# Shaping a Minibinder Interface Against a CheW-like Protein

The target was a bacterial CheW-like domain-containing protein: MPDFPTGPGKKILDQVRRTQQDQLASETIDSPLQQYLSFLLNEDWYGLSVYHLVEVLPPPKITRVPSVPDHILGVINLRGEVLSTIDLKRFFGLPQGESTEDQAIVVVEHAGVRTGLLVDDIGDLVDLAPEDLSEEPLLAGTSQRVFFEGAAPWGEGFLTIIRPEGIFQAEGMYSYQG

The starting binder was a minibinder of 65 residues: QDIDEMFDEALKEFGFDDLTDEQKDEFKDAFNELAEQFPDGEDEGILYYILIQILQIYYFYNHNQ

The predicted pose of the binder on its target:
Amino acid sequence: MPDFPTGPGKKILDQVRRTQQDQLASETIDSPLQQYLSFLLNEDWYGLSVYHLVEVLPPPKITRVPSVPDHILGVINLRGEVLSTIDLKRFFGLPQGESTEDQAIVVVEHAGVRTGLLVDDIGDLVDLAPEDLSEEPLLAGTSQRVFFEGAAPWGEGFLTIIRPEGIFQAEGMYSYQG
Amino acid sequence: QDIDEMFDEALKEFGFDDLTDEQKDEFKDAFNELAEQFPDGEDEGILYYILIQILQIYYFYNHNQ
């Protein structure tokens, strides 16, 4: 930065310019907040990135498909599109509870393929920085990293972030369909 | 009936020659239930789309045995 040869005002101006450059560089290092839809499976909070979110609806009529695993509830008609639906509790091997009025279908998309995820209740949108997610609670095995991005402290417990890509891959929902 | 013919042709294309009559009836029931939810349920293209979606799910879970 050139020092101007005259006046204390020029030196002050140069200092202001340097401060602005340092702040701009620091601002480009910070990661932006990511937004997640929170939801319940039993009494535990989960979330998924709104990047994959298409919509949330009360469970419509589900048409059973013969001879499929229990975690495949069947298919639904979403405005002329036929989607499979997955019971996330059965998919993750979680305890089953009674159906409630609060259940919802969360429609997600990956690589042009959509599926519906049955959850027990819908929560709020939650803003998290990527550095708030910890993978250490998920290091029990590599298969957990396929389905979960990480977990963050939230409220009096944790919000566990699902990686929908892992669900699509395990259920054969590849880009070849899209 | 054209619907039954369409169904049999789709089953043959997917290689489901070994289905029992009872299994075929279950698929037809699922197909009819879903098709009733479409306002253009007489369109052959829509009917074939519905059938293919159901059969693709079944194929994935039963072809990899």

The site comprised a target loop running from Lys61 to Ile72, a strand surface around Val75, Asn77 and Val82, and a patch near Glu171. The binder faced it with helices 2 and 3 and the loop between them. All structures and binding effects described here were computed rather than measured. Each mutant was made from, and compared with, the best design so far, called the baseline.

## Helix 2 and its neighbors

The L34F/Q37N mutant was predicted to engage the target less strongly than the starting baseline did. Binder Leu34 had rested on target Val75 and Val82, whereas Phe34 met Thr63 and Val75. Binder Gln37 had made a backbone hydrogen bond to target Asn77, which the shorter Asn37 gave up for contact with Lys61. This mutant alone could not separate the effects of its two replacements.

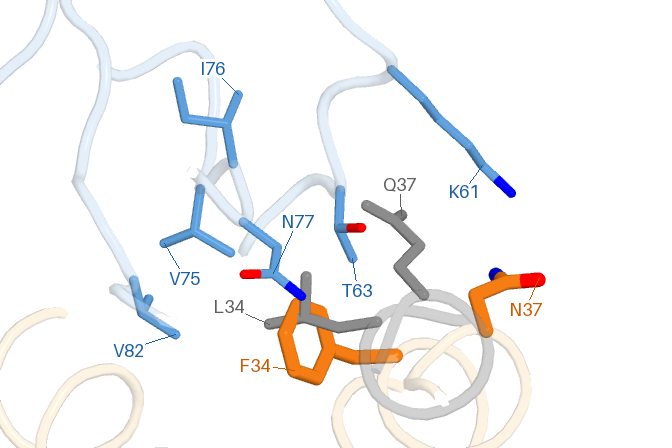
The binder's L34F and Q37N replacements, with old side chains gray, new ones orange, and target Lys61, Thr63, Val75, Asn77 and Val82 among the residues in blue. Throughout, dashed lines are the polar contacts of just the one model drawn; the discussion ignores those that don't recur across predictions.

Against the baseline, F27M with N62R was predicted to yield a far poorer binder. Binder Phe27 had lain against target Pro66, and binder Asn62 had hydrogen-bonded to the backbone of target Ser67. The mutant could not be placed reliably on the target, so its contacts were unknown. Long, flexible side chains may have held this loop less well.

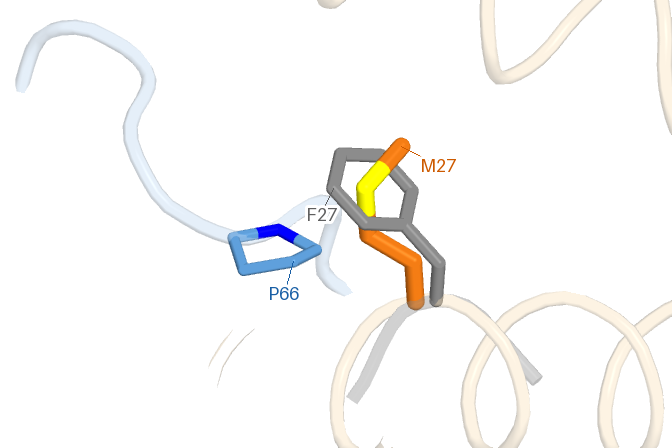
F27M in the binder, beside target Pro66.

F27L and L34F, both within the binding region, greatly favored predicted binding. Binder Leu27 kept the contact with target Pro66, while Phe34 spread across target Thr63, Val75, Ile76, Asn77 and Val82. Binder Gln37 gained a hydrogen bond to target Thr63, although binder Glu33 lost its salt bridge to Lys61. The broad ring plausibly covered this largely nonpolar surface better than leucine, but neither replacement was tested alone. Both were carried into the new baseline.

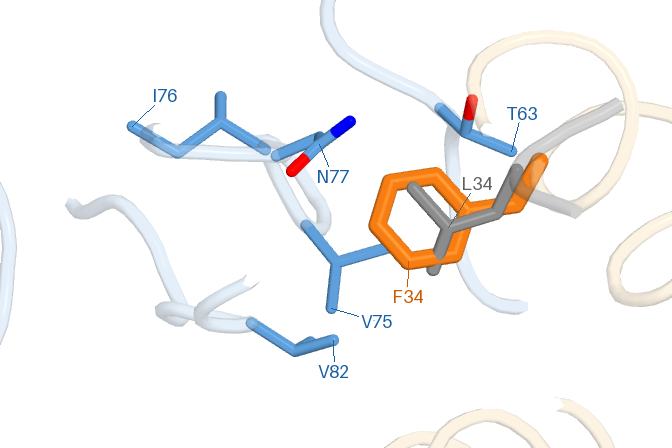
L34F in the binder, with target Thr63, Val75, Ile76, Asn77 and Val82.

The modeled complex suggested that Q37N with Q56R loosened binding relative to the baseline. Binder Asn37 retained the backbone hydrogen bond to target Asn77, but lost glutamine's hydrogen bond to Thr63 and its contact with Lys61. Binder Gln56 had leaned on target Tyr176, whereas Arg56 only grazed Ser175 and Tyr176. Either change could have been responsible.

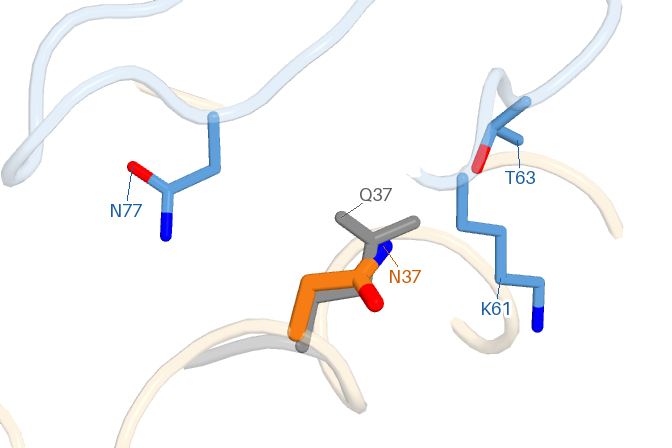
Q37N in the binder, with target Lys61, Thr63 and Asn77.

In predicted binding, the E26I/F38A mutant was severely impaired. Binder position 26 touched target Pro66 as either glutamate or isoleucine. In the binder's loop, however, Phe38 had covered target Asn77 and Gly80, and Ala38 made no lasting contact. Binder Phe34 also lost target Val75 and Ile76. Removal of the ring seemed the likelier cause, though E26I could have contributed.

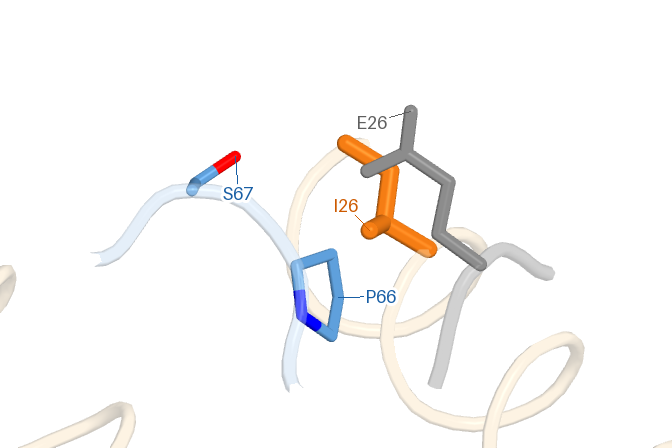
E26I in the binder, near target Pro66 and Ser67.

## The end of helix 3 and the face of helix 2

For the A30T/F60Y mutant, binding was expected to be about on par with the baseline's. Binder Thr30 settled against target Pro66, which Ala30 had only brushed, and Tyr60 met target Glu171 and Gly172 just as Phe60 had. Elsewhere, binder Ile54, Gln56 and Tyr58 lost their respective contacts with target Val65, Tyr176 and Ser67. Gains and losses may have balanced, and neither replacement was kept.

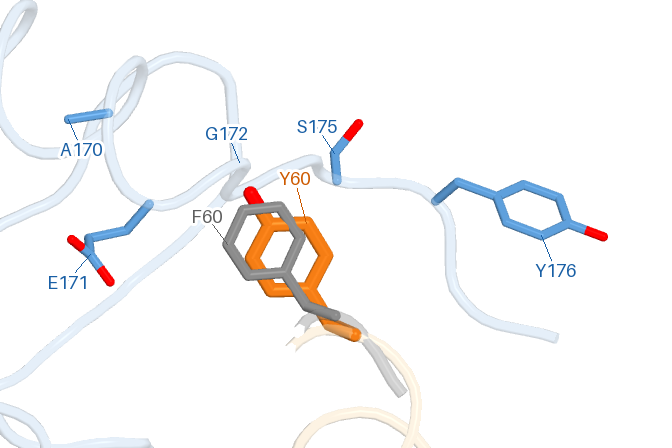
F60Y in the binder, with target Glu171, Gly172 and Tyr176.

The Y61L mutant was predicted to engage the target far less strongly than the baseline did. Binder Tyr61 had nestled against target Val68, Pro69 and Ile72 while hydrogen-bonding to Glu171. With leucine, no dependable bound arrangement emerged. The position appeared to suit tyrosine's combination of a broad nonpolar ring and a polar tip, both of which leucine lacks.

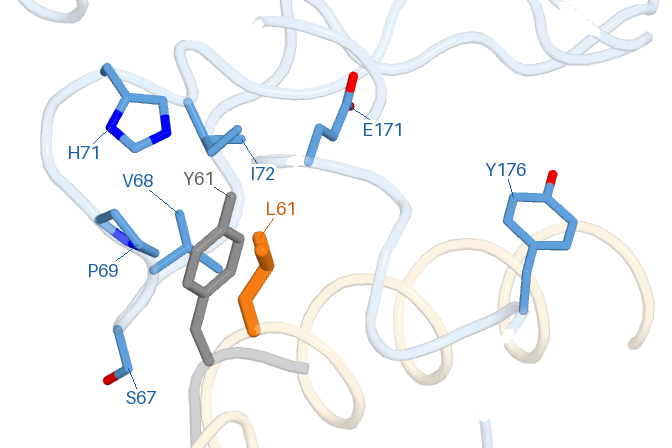
Y61L in the binder, with target Val68, Pro69, Ile72 and Glu171.

Against the baseline, Q37N alone was predicted to leave a poorer binder. Binder Asn37 again kept the backbone hydrogen bond to target Asn77 but lost Thr63 and Lys61, and binder Ile54 lost target Val65. Asparagine carries glutamine's amide on a chain one carbon shorter, so reach probably mattered. This replacement could also account for the setbacks in both earlier mutants containing it.

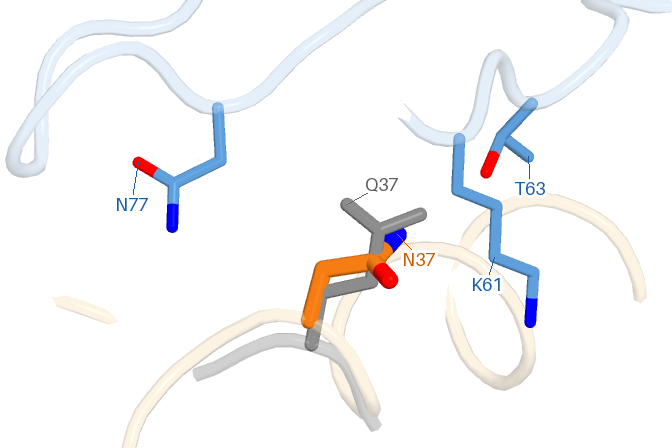
Q37N in the binder, beside target Lys61, Thr63 and Asn77.

F60I, near the end of helix 3, favored binding in the model. Binder Phe60 had pressed against target Glu171 and Gly172, whereas Ile60 only skimmed them. The contacts did not explain the gain, although they suggested that a ring beside this acidic patch was dispensable. F60I joined F27L and L34F in the baseline.

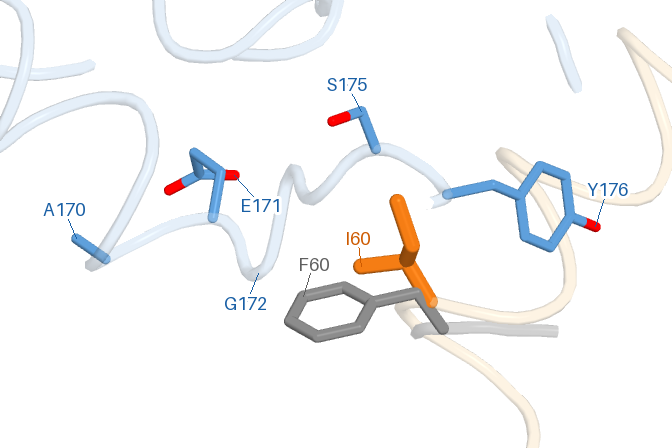
F60I in the binder, with target Glu171, Gly172 and Tyr176.

## Around the target's strands and Pro66

The modeled complex suggested that Q53E did not appreciably change binding. Binder Gln53 and Glu53 both lay against target Val82. Their similar shapes presumably preserved the packing, and the added charge brought no evident benefit or cost. The baseline kept glutamine.

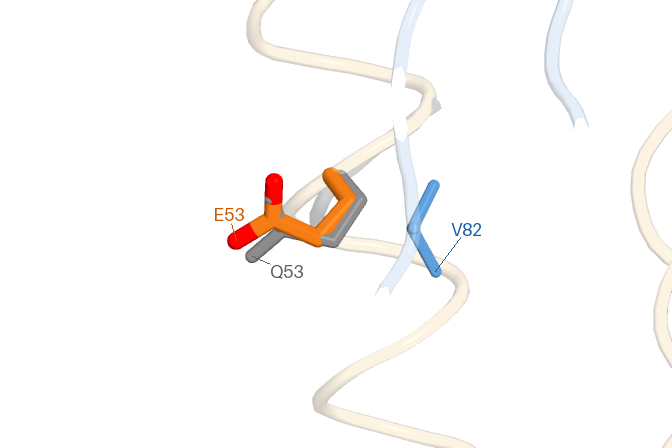
Q53E in the binder, beside target Val82.

In predicted binding, the F38V mutant was greatly impaired. Binder Phe38 had lain over target Asn77 and Gly80, but the mutant's position on the target was too uncertain to assign contacts. Glycine leaves backbone exposed for a flat ring to cover, and short, branched valine probably could not span that surface. The earlier mutant containing F38A fitted the same reading.

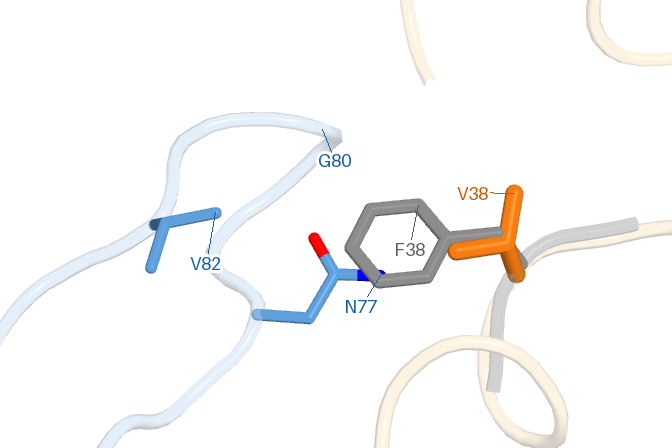
F38V in the binder, with target Asn77, Gly80 and Val82.

For the A30Q mutant, binding was expected to be much weaker than the baseline's. Binder Ala30 had made only glancing contact with target Thr63, Arg64 and Pro66, and glutamine gave no trustworthy model of the complex. Since threonine had been tolerated alongside F60Y, the space perhaps admitted a small side chain but not a long polar one.

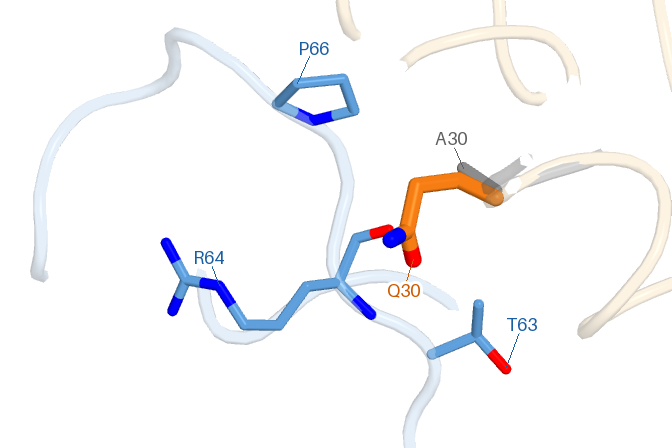
A30Q in the binder, with target Thr63, Arg64 and Pro66.

The F34M/I60F mutant was predicted to engage the target about as strongly as the baseline did. Binder Met34 reached the same target residues as Phe34, and Phe60 again rested on target Glu171 and Gly172. Binder Gln37 lost its hydrogen bond to target Thr63, and Ile54 its contact with target Val65. Because I60F undid a favorable replacement, flexible, nonpolar methionine may have compensated, serving at least as well as phenylalanine at position 34. The baseline stayed as it was.

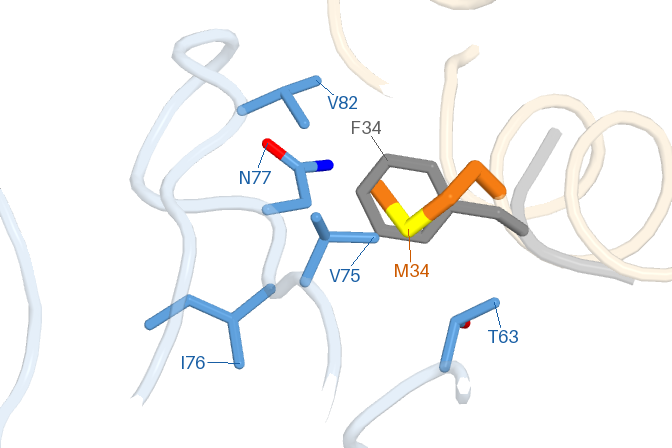
F34M in the binder, with target Thr63, Val75, Ile76, Asn77 and Val82.

Against the baseline, Y58W was predicted to produce a much poorer binder. Binder Tyr58 had contacted target Pro66 and Ser67, whereas Trp58 met Val65 and hydrogen-bonded to the Pro66 backbone. Meanwhile, binder Tyr49 lost both its packing on target Val82 and its hydrogen bond to that residue's backbone, and binder Ile54 lost target Val65. The larger ring may have gained its local bond by unseating other parts of helix 3.

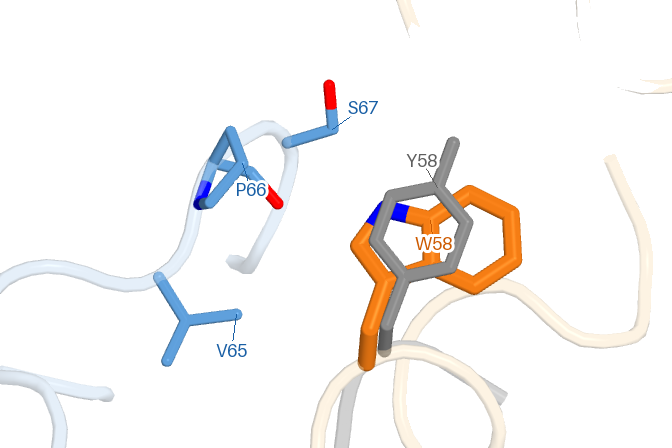
Y58W in the binder, with target Val65, Pro66 and Ser67.

## The loop before helix 2

D18G had an essentially neutral influence on predicted binding. Neither Asp18 nor Gly18 of the binder held any sustained contact with the target, which probably explained why removing the charged side chain mattered little. The replacement was not kept.

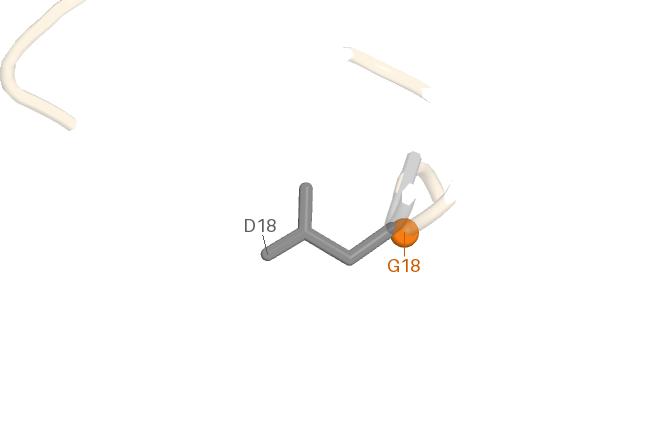
D18G in the binder, with no target residue near enough to be drawn.

## The interface as a whole

The best design carried F27L, L34F and F60I. It had a confidently modeled interface and was predicted to bind far better than the starting design.

Its sequence was: QDIDEMFDEALKEFGFDDLTDEQKDELKDAFNEFAEQFPDGEDEGILYYILIQILQIYYIYNHNQ

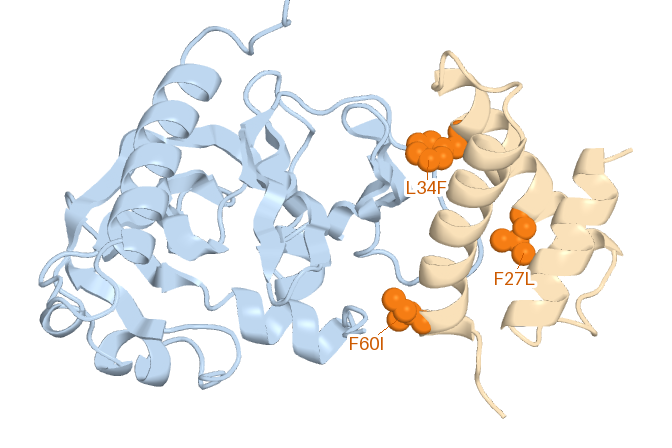
The final complex, with the target pale blue, the binder pale orange, and the side chains changed by F27L, L34F and F60I as orange spheres.

On the target's strands, the predictions favored a binder with a large nonpolar residue at position 34, phenylalanine or apparently methionine, covering target Val75 and Val82. Beside it, they favored binder Gln37, long enough to hydrogen-bond to target Thr63, and the ring of Phe38 over target Asn77 and Gly80. Binder Tyr49 bonded to the backbone of target Val82, though it was never itself varied.

Along the target's loop, the favored binder had Leu27 against Pro66 (tested only together with L34F), Tyr58 against Pro66 and Ser67, and Tyr61 joining nonpolar packing to a hydrogen bond with target Glu171. Isoleucine was preferred to phenylalanine at binder position 60, while positions 18 and 53 tolerated the replacements tried. The predictions argued against shortening binder Gln37, removing the rings at 38 or 61, placing a long side chain at 30, enlarging 58 to tryptophan, and combining Met27 with Arg62.